# Editing a minibinder against a bacterial DUF493 protein

The starting design is a 91-residue minibinder that lays its first strand and first helix against a bacterial DUF493 domain-containing protein.

Target: MIDTEFRSEERFARLSIAYDTAEEKECVSSHVDSIIAKYARKPEEIYTTKVANGKEVLVIEYHDCDRQTGDIFEEIMKSLNITCCS

Starting binder: SLWAYVRVFHDAIREAAEQDPEIKKALEKKGNRVALVLKGDVLTIELNGEKVAEVPADEDLKSFIRIIIPSLRKKFGMNLKGLEEMLKRLQ

This is the structural model for those sequences.
Amino acid sequence: MIDTEFRSEERFARLSIAYDTAEEKECVSSHVDSIIAKYARKPEEIYTTKVANGKEVLVIEYHDCDRQTGDIFEEIMKSLNITCCS
Amino acid sequence: SLWAYVRVFHDAIREAAEQDPEIKKALEKKGNRVALVLKGDVLTIELNGEKVAEVPADEDLKSFIRIIIPSLRKKFGMNLKGLEEMLKRLQ
Repeated sequence: MIDTEFRSEERFARLSIAYDTAEEKECVSSHVDSIIAKYARKPEEIYTTKVANGKEVLVIEYHDCDRQTGDIFEEIMKSLNITCCS
Repeated sequence: SLWAYVRVFHDAIREAAEQDPEIKKALEKKGNRVALVLKGDVLTIELNGEKVAEVPADEDLKSFIRIIIPSLRKKFGMNLKGLEEMLKRLQ
């Protein structure tokens, strides 16, 4: 199951994408990389980590939240909901 | 759009700080963080990690503004005149 959390504070915006399987990981990574590549504005941080329940999470952060950042995250969430979720 | 909610939320907080030096000091104090969080079908407003309001993610922007004004007013003691004026413009 792919789960997302968007978090916006005054000086940053973060999207966290949790997944369970290698198949989900590949789908998430592929769509995220493809969408980010379309925009000149690149994330300041992008990395994977593990949370307390052992799930792996891809984290994407921008340090100045603007309209393009919101559009990028919205596109990612919509893309994953359509193509990677069952 | 997601940016519309983010912009409205942060503009409201910034306007309150500009109108009230006590609020400005409180928001500049380390550890006083406001956040807008979208998880599943729910938008959540947090103050220092504490949930102070929830809105269904499919609510339109006018409904979002109408729901968050009372919560922000109570939590911060803020006058949200700019946000209320923005709500009138959206009508």

Binder L36 and L38 form backbone hydrogen bonds with target S8 and F6, pairing strand with strand. Binder V37 rests against target E5 and R7, while R33 and E46 form salt bridges with target E9 and R7, respectively. On the binder's first helix, L2 and V6 meet target F6, W3 covers target D66 and R67, and H10 hydrogen-bonds to target S8.

All structures and outcomes here are computational estimates, not measurements. Each candidate is compared with the reference, the best design so far, and edits always refer to the binder.

## R14M, R33N and V37A

Predicted affinity declines from the starting reference. In the binder's loop, N33 gives up the salt bridge to target E9, and on its strand, A37 is too short to keep valine's packing against target E5 and R7. Helix residue M14 gains contact with target E10, apparently too little to compensate.

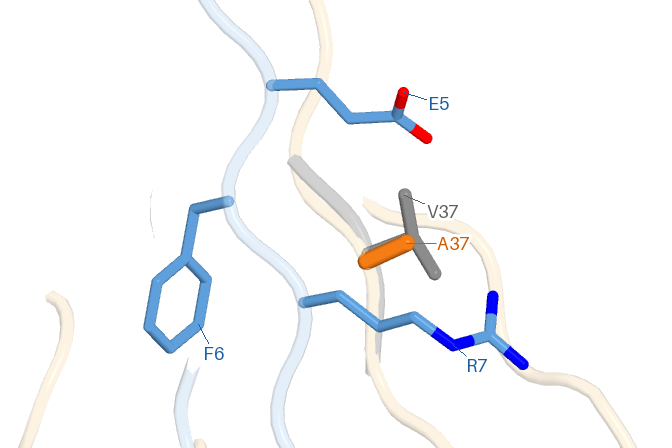
V37A near target E5, F6 and R7, with the old side chain gray, the new one orange and the target blue. Each close-up shows one of several predicted models, with close polar atoms joined by dashes; the text goes by what most predictions agree on, which may be fewer bonds.

## L36I and V37E

This candidate is computed to bind more weakly. I36 preserves the backbone pairing with target S8. E37 forms a salt bridge with target R7 but also brings negative charge close to target E5, which may offset the benefit.

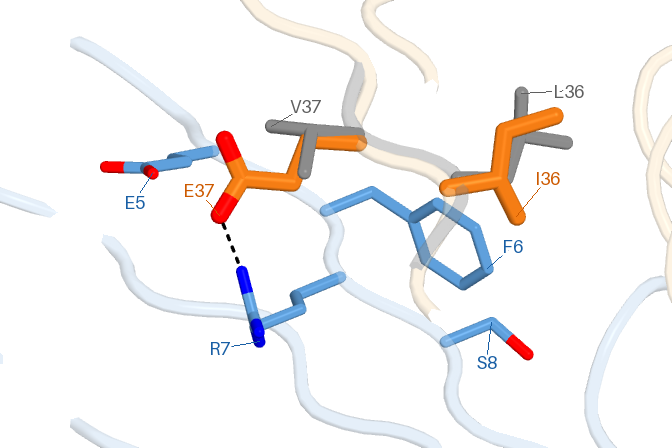
V37E and L36I with target E5, F6, R7 and S8.

## A35P and L36M

Here the edits lower predicted binding. Loop residue P35 only grazes target R7, S8 and E9, where alanine sat against E9. M36 keeps the backbone bond to target S8, and neither edit can be blamed alone.

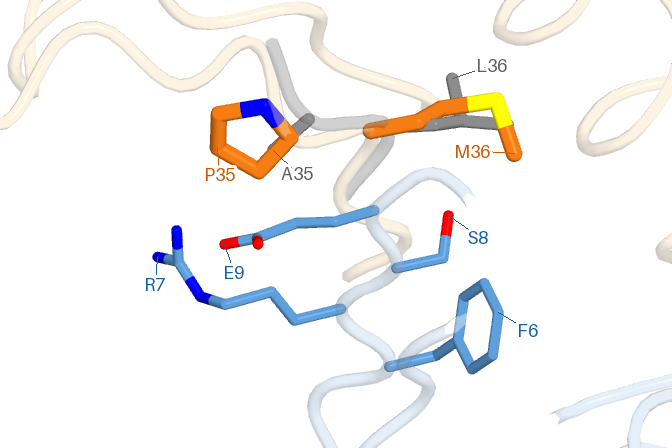
L36M and A35P beside target F6, R7, S8 and E9.

## V34F, A35P and V37I

Predicted affinity improves, and this trio becomes the reference. P35 now lies against target R7, and the larger I37 still covers target E5 and R7, plausibly a good match for the nonpolar stems of those charged side chains. F34 has no lasting target contact, and binder E46 loses its salt bridge. Since A35P also appears in the preceding decline, its value may depend on its neighbors.

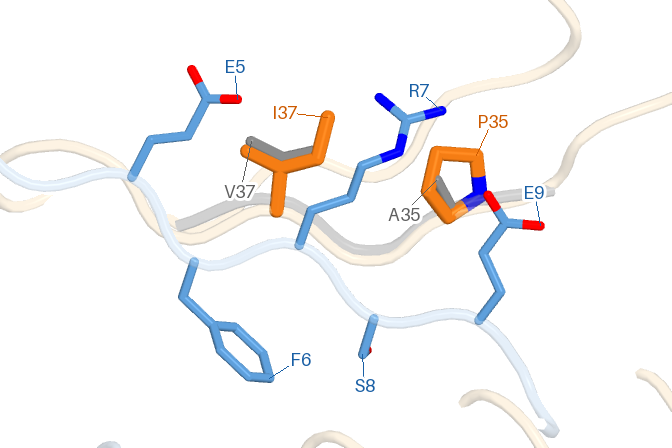
V37I and A35P along target E5 through E9.

## S1R, W3E and R33H

The computed result is much weaker binding. E3 forms a salt bridge with target R67 but abandons tryptophan's contacts with target C65 and D66. H33 trades a salt bridge to target E9 for a hydrogen bond, and terminal R1 adds a backbone bond to target E74. The new polar links seem a poor exchange for a broad aromatic surface.

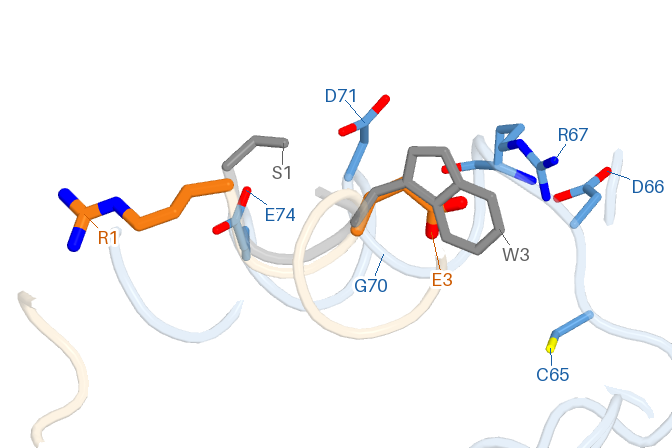
W3E and S1R with target C65, D66, R67, G70, D71 and E74.

## L27R and F76Y

Here the pair raises predicted binding and joins the reference. On the binder's second helix, R27 reaches target E10 with a salt bridge, where leucine had no regular contact. Binder N32 and R33 gain backbone bonds to target E9, although R33 loses its salt bridge, and H10 gains a bond to the target S8 backbone. Y76, on the third helix, makes no consistent target contact, so R27 is the likelier contributor, but it is never tested alone.

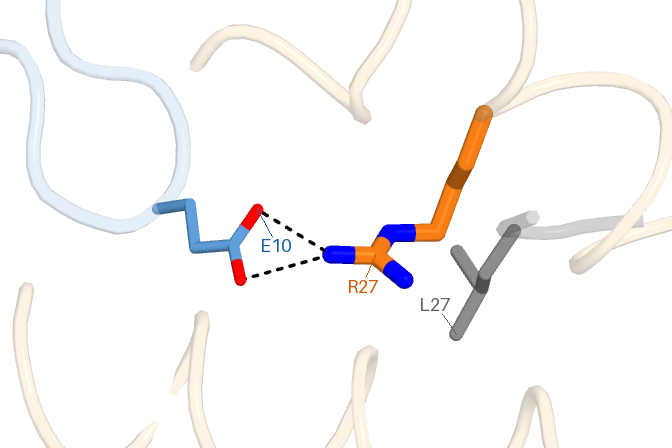
L27R beside target E10.

## L36M, D41G and L61I

Predicted affinity falls far below the reference. M36 retains its strand pairing, while positions 41 (loop) and 61 (third helix) make no regular target contact before or after. Binder N32 and R33 lose their bonds to target E9 as new contacts form near the strand's other end, perhaps reflecting a shift in how the binder sits.

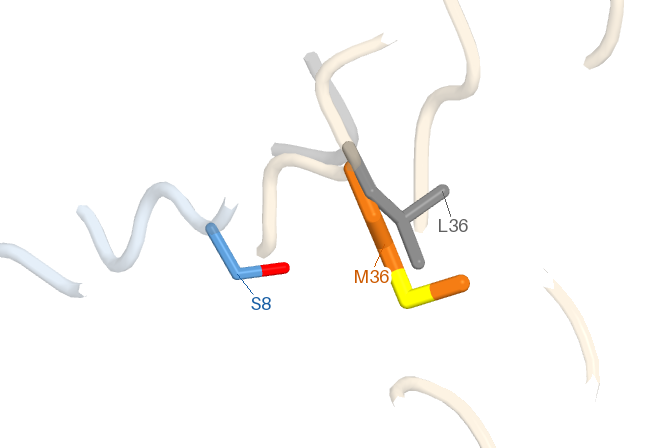
L36M next to target S8.

## W3Y, R33E and I37V

The modelled binding is weaker. Y3 keeps tryptophan's partners, target C65, D66 and R67, and V37 keeps isoleucine's. The clearest suspect is E33, which places a negative charge near target E9, while the backbone bonds from binder positions 32 and 33 disappear.

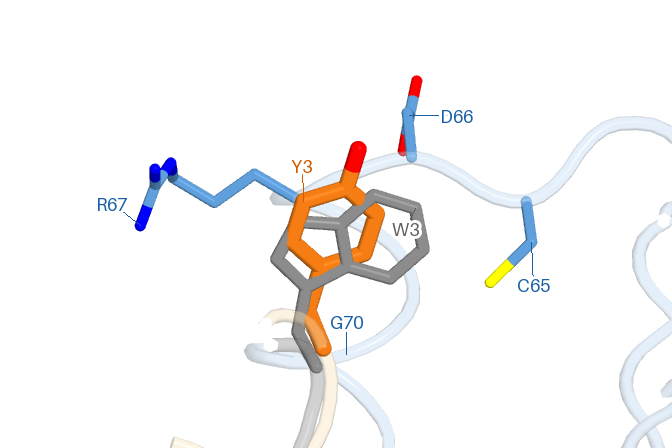
W3Y with target C65, D66, R67 and G70.

## F9W and L36M

These edits lower expected binding. M36 still pairs with target S8, and W9, like the phenylalanine before it, has no stable target contact. Neighboring binder H10, however, loses its hydrogen bonds to target S8. The bulkier ring may disturb the helix's placement.

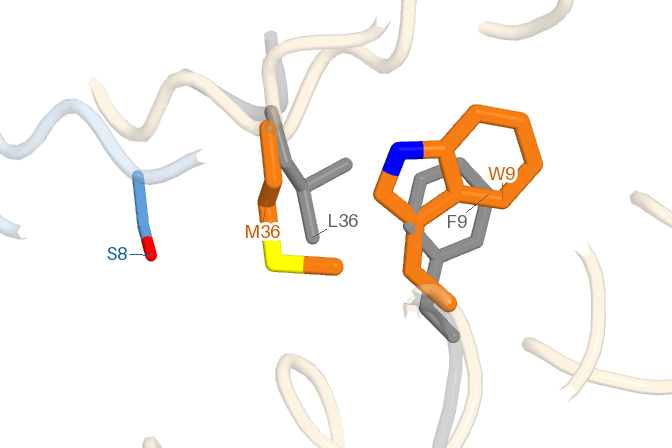
L36M and F9W, shown with target S8.

## P35G and I37L

Predicted affinity declines steeply. G35 loses proline's packing against target R7 and E9, while L37 keeps the same partners as isoleucine. Binder N32 and R33 lose their backbone bonds to target E9, though the R33 salt bridge returns. Flexible glycine may loosen a loop that proline holds in shape.

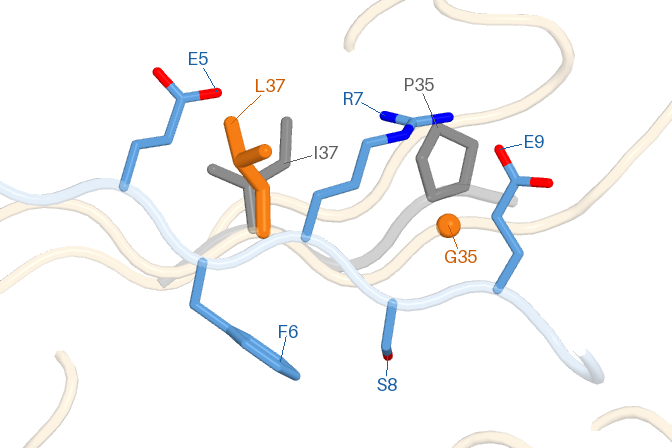
I37L and P35G along target E5 through E9.

## W3E and F34S

Computed binding is far weaker. E3 touches target R67 and G70 but loses C65 and D66, and S34 merely brushes target S8 and E9. The binder loop's backbone bonds to target E9 also go. Both W3E candidates fare badly, suggesting that glutamate poorly replaces a large ring beside acidic target D66.

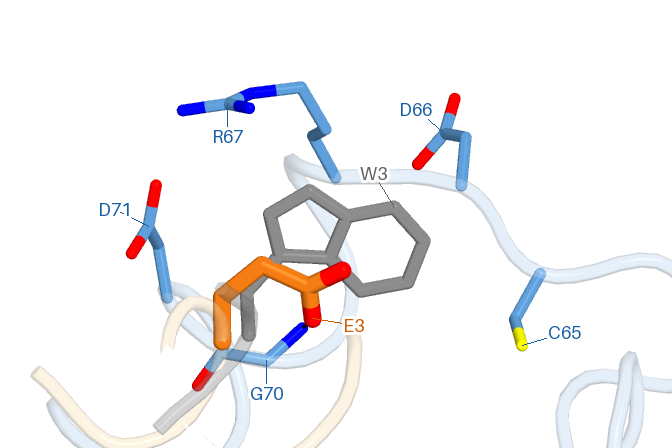
W3E near target C65, D66, R67, G70 and D71.

## V6N and P35K

Here predicted binding drops sharply. The edits remove binder V6's nonpolar contact with target F6 and P35's contacts with target R7 and E9. The candidate cannot be placed reliably on the target, so its new contacts are unknown.

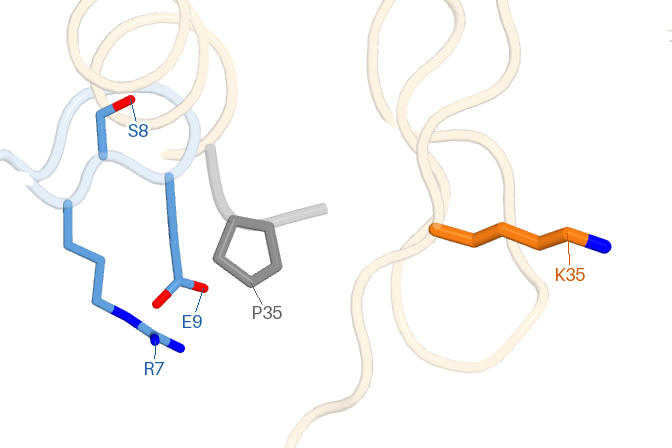
P35K, overlaid on the earlier design's pose, with target R7, S8 and E9.

## P35T and I37V

Predicted affinity lands well below the reference. Both new residues keep their predecessors' partners, and T35 even adds a hydrogen bond to target E9. Yet binder N32 and R33 again lose their backbone bonds to it as the R33 salt bridge returns. As with glycine, the missing proline constraint may be the cost.

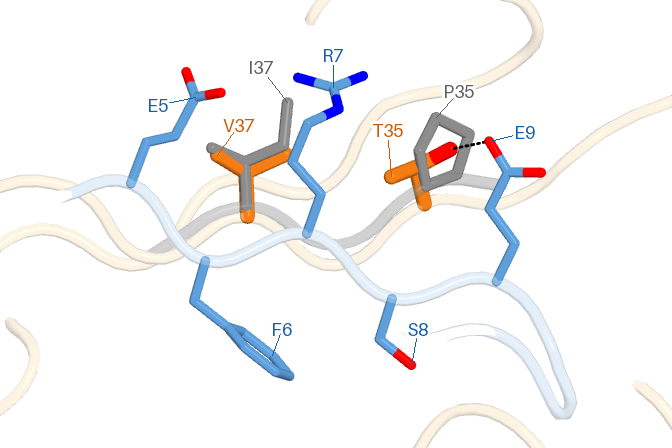
P35T and I37V beside target E5 through E9.

## D11E, L36M and L47I

The candidate is computed to bind much more weakly. M36 stays paired with target S8, and neither position 11 (first helix) nor 47 (second strand) engages the target before or after. Binder H10 loses its bonds to target S8, but the contacts do not reveal why.

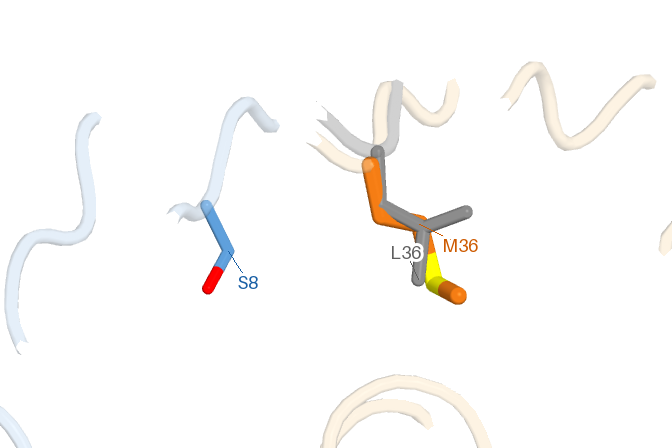
L36M alongside target S8.

## L2N, W3F and R33H

Here the edits greatly lower predicted binding. N2 loses leucine's contact with target F6 and its backbone bond to target E74. F3 leaves target C65, D66 and R67 for F6, G70, E74 and M77, suggesting that the helix tip shifts toward the space leucine vacates. H33 no longer holds target E9.

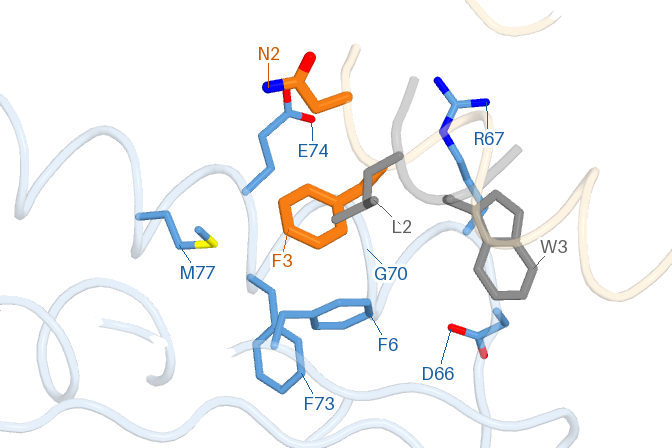
W3F and L2N among target F6, D66, R67, G70, F73, E74 and M77.

## R14Y, N32R and L38A

Predicted affinity shows a large decline. Strand residue A38 still pairs with and touches target F6, but offers less nonpolar surface than leucine. R32 loses asparagine's backbone bond to target E9, Y14 loses arginine's faint contact with target E10, and binder H10 loses a bond to target S8. The cost may be shared.

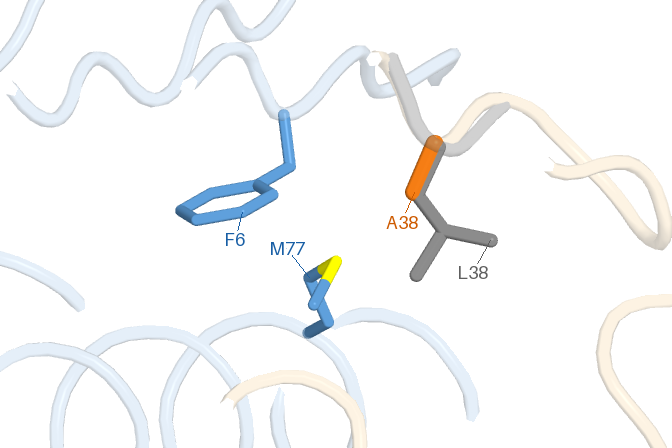
L38A with target F6 and M77.

## The final design

The best design is the L27R and F76Y candidate, which also carries V34F, A35P and V37I. It is predicted to bind far better than the start, with a confidently modelled interface.

Final binder: SLWAYVRVFHDAIREAAEQDPEIKKAREKKGNRFPLILKGDVLTIELNGEKVAEVPADEDLKSFIRIIIPSLRKKYGMNLKGLEEMLKRLQ

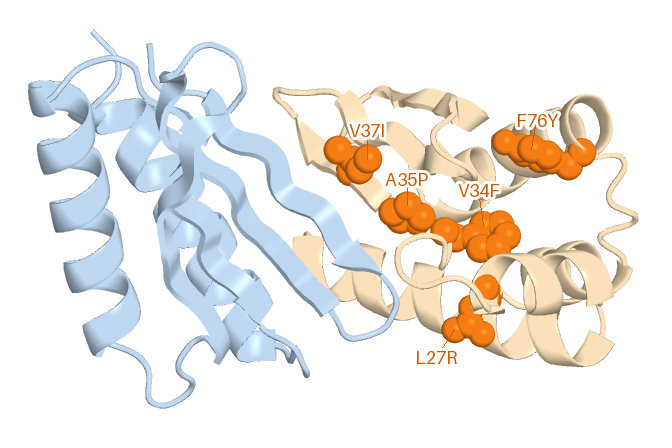
The final complex, with the target pale blue, the binder pale orange and side chains that differ from the start as orange spheres.

## What this target wants

The predictions favor a binder strand paired with target F6 and S8, with nonpolar L2, V6 and L38 gathered around target F6. They favor a large aromatic at binder position 3, preferably tryptophan, over target C65, D66 and R67, and rigid P35 together with branched I37 flanking target R7.

Around target S8, E9 and E10, the preferred chemistry is polar: hydrogen bonds from binder H10, backbone bonds from N32 and R33, and a positive side chain at position 27.

The predictions discourage glutamate at binder positions 3, 33 and 37, all near acidic target residues, as well as shrinking the nonpolar contacts or replacing P35. Leucine remains the safer choice at 36, since every candidate that changes it falls behind. All edits are tested in groups, so these preferences are inferences from recurring patterns and contacts.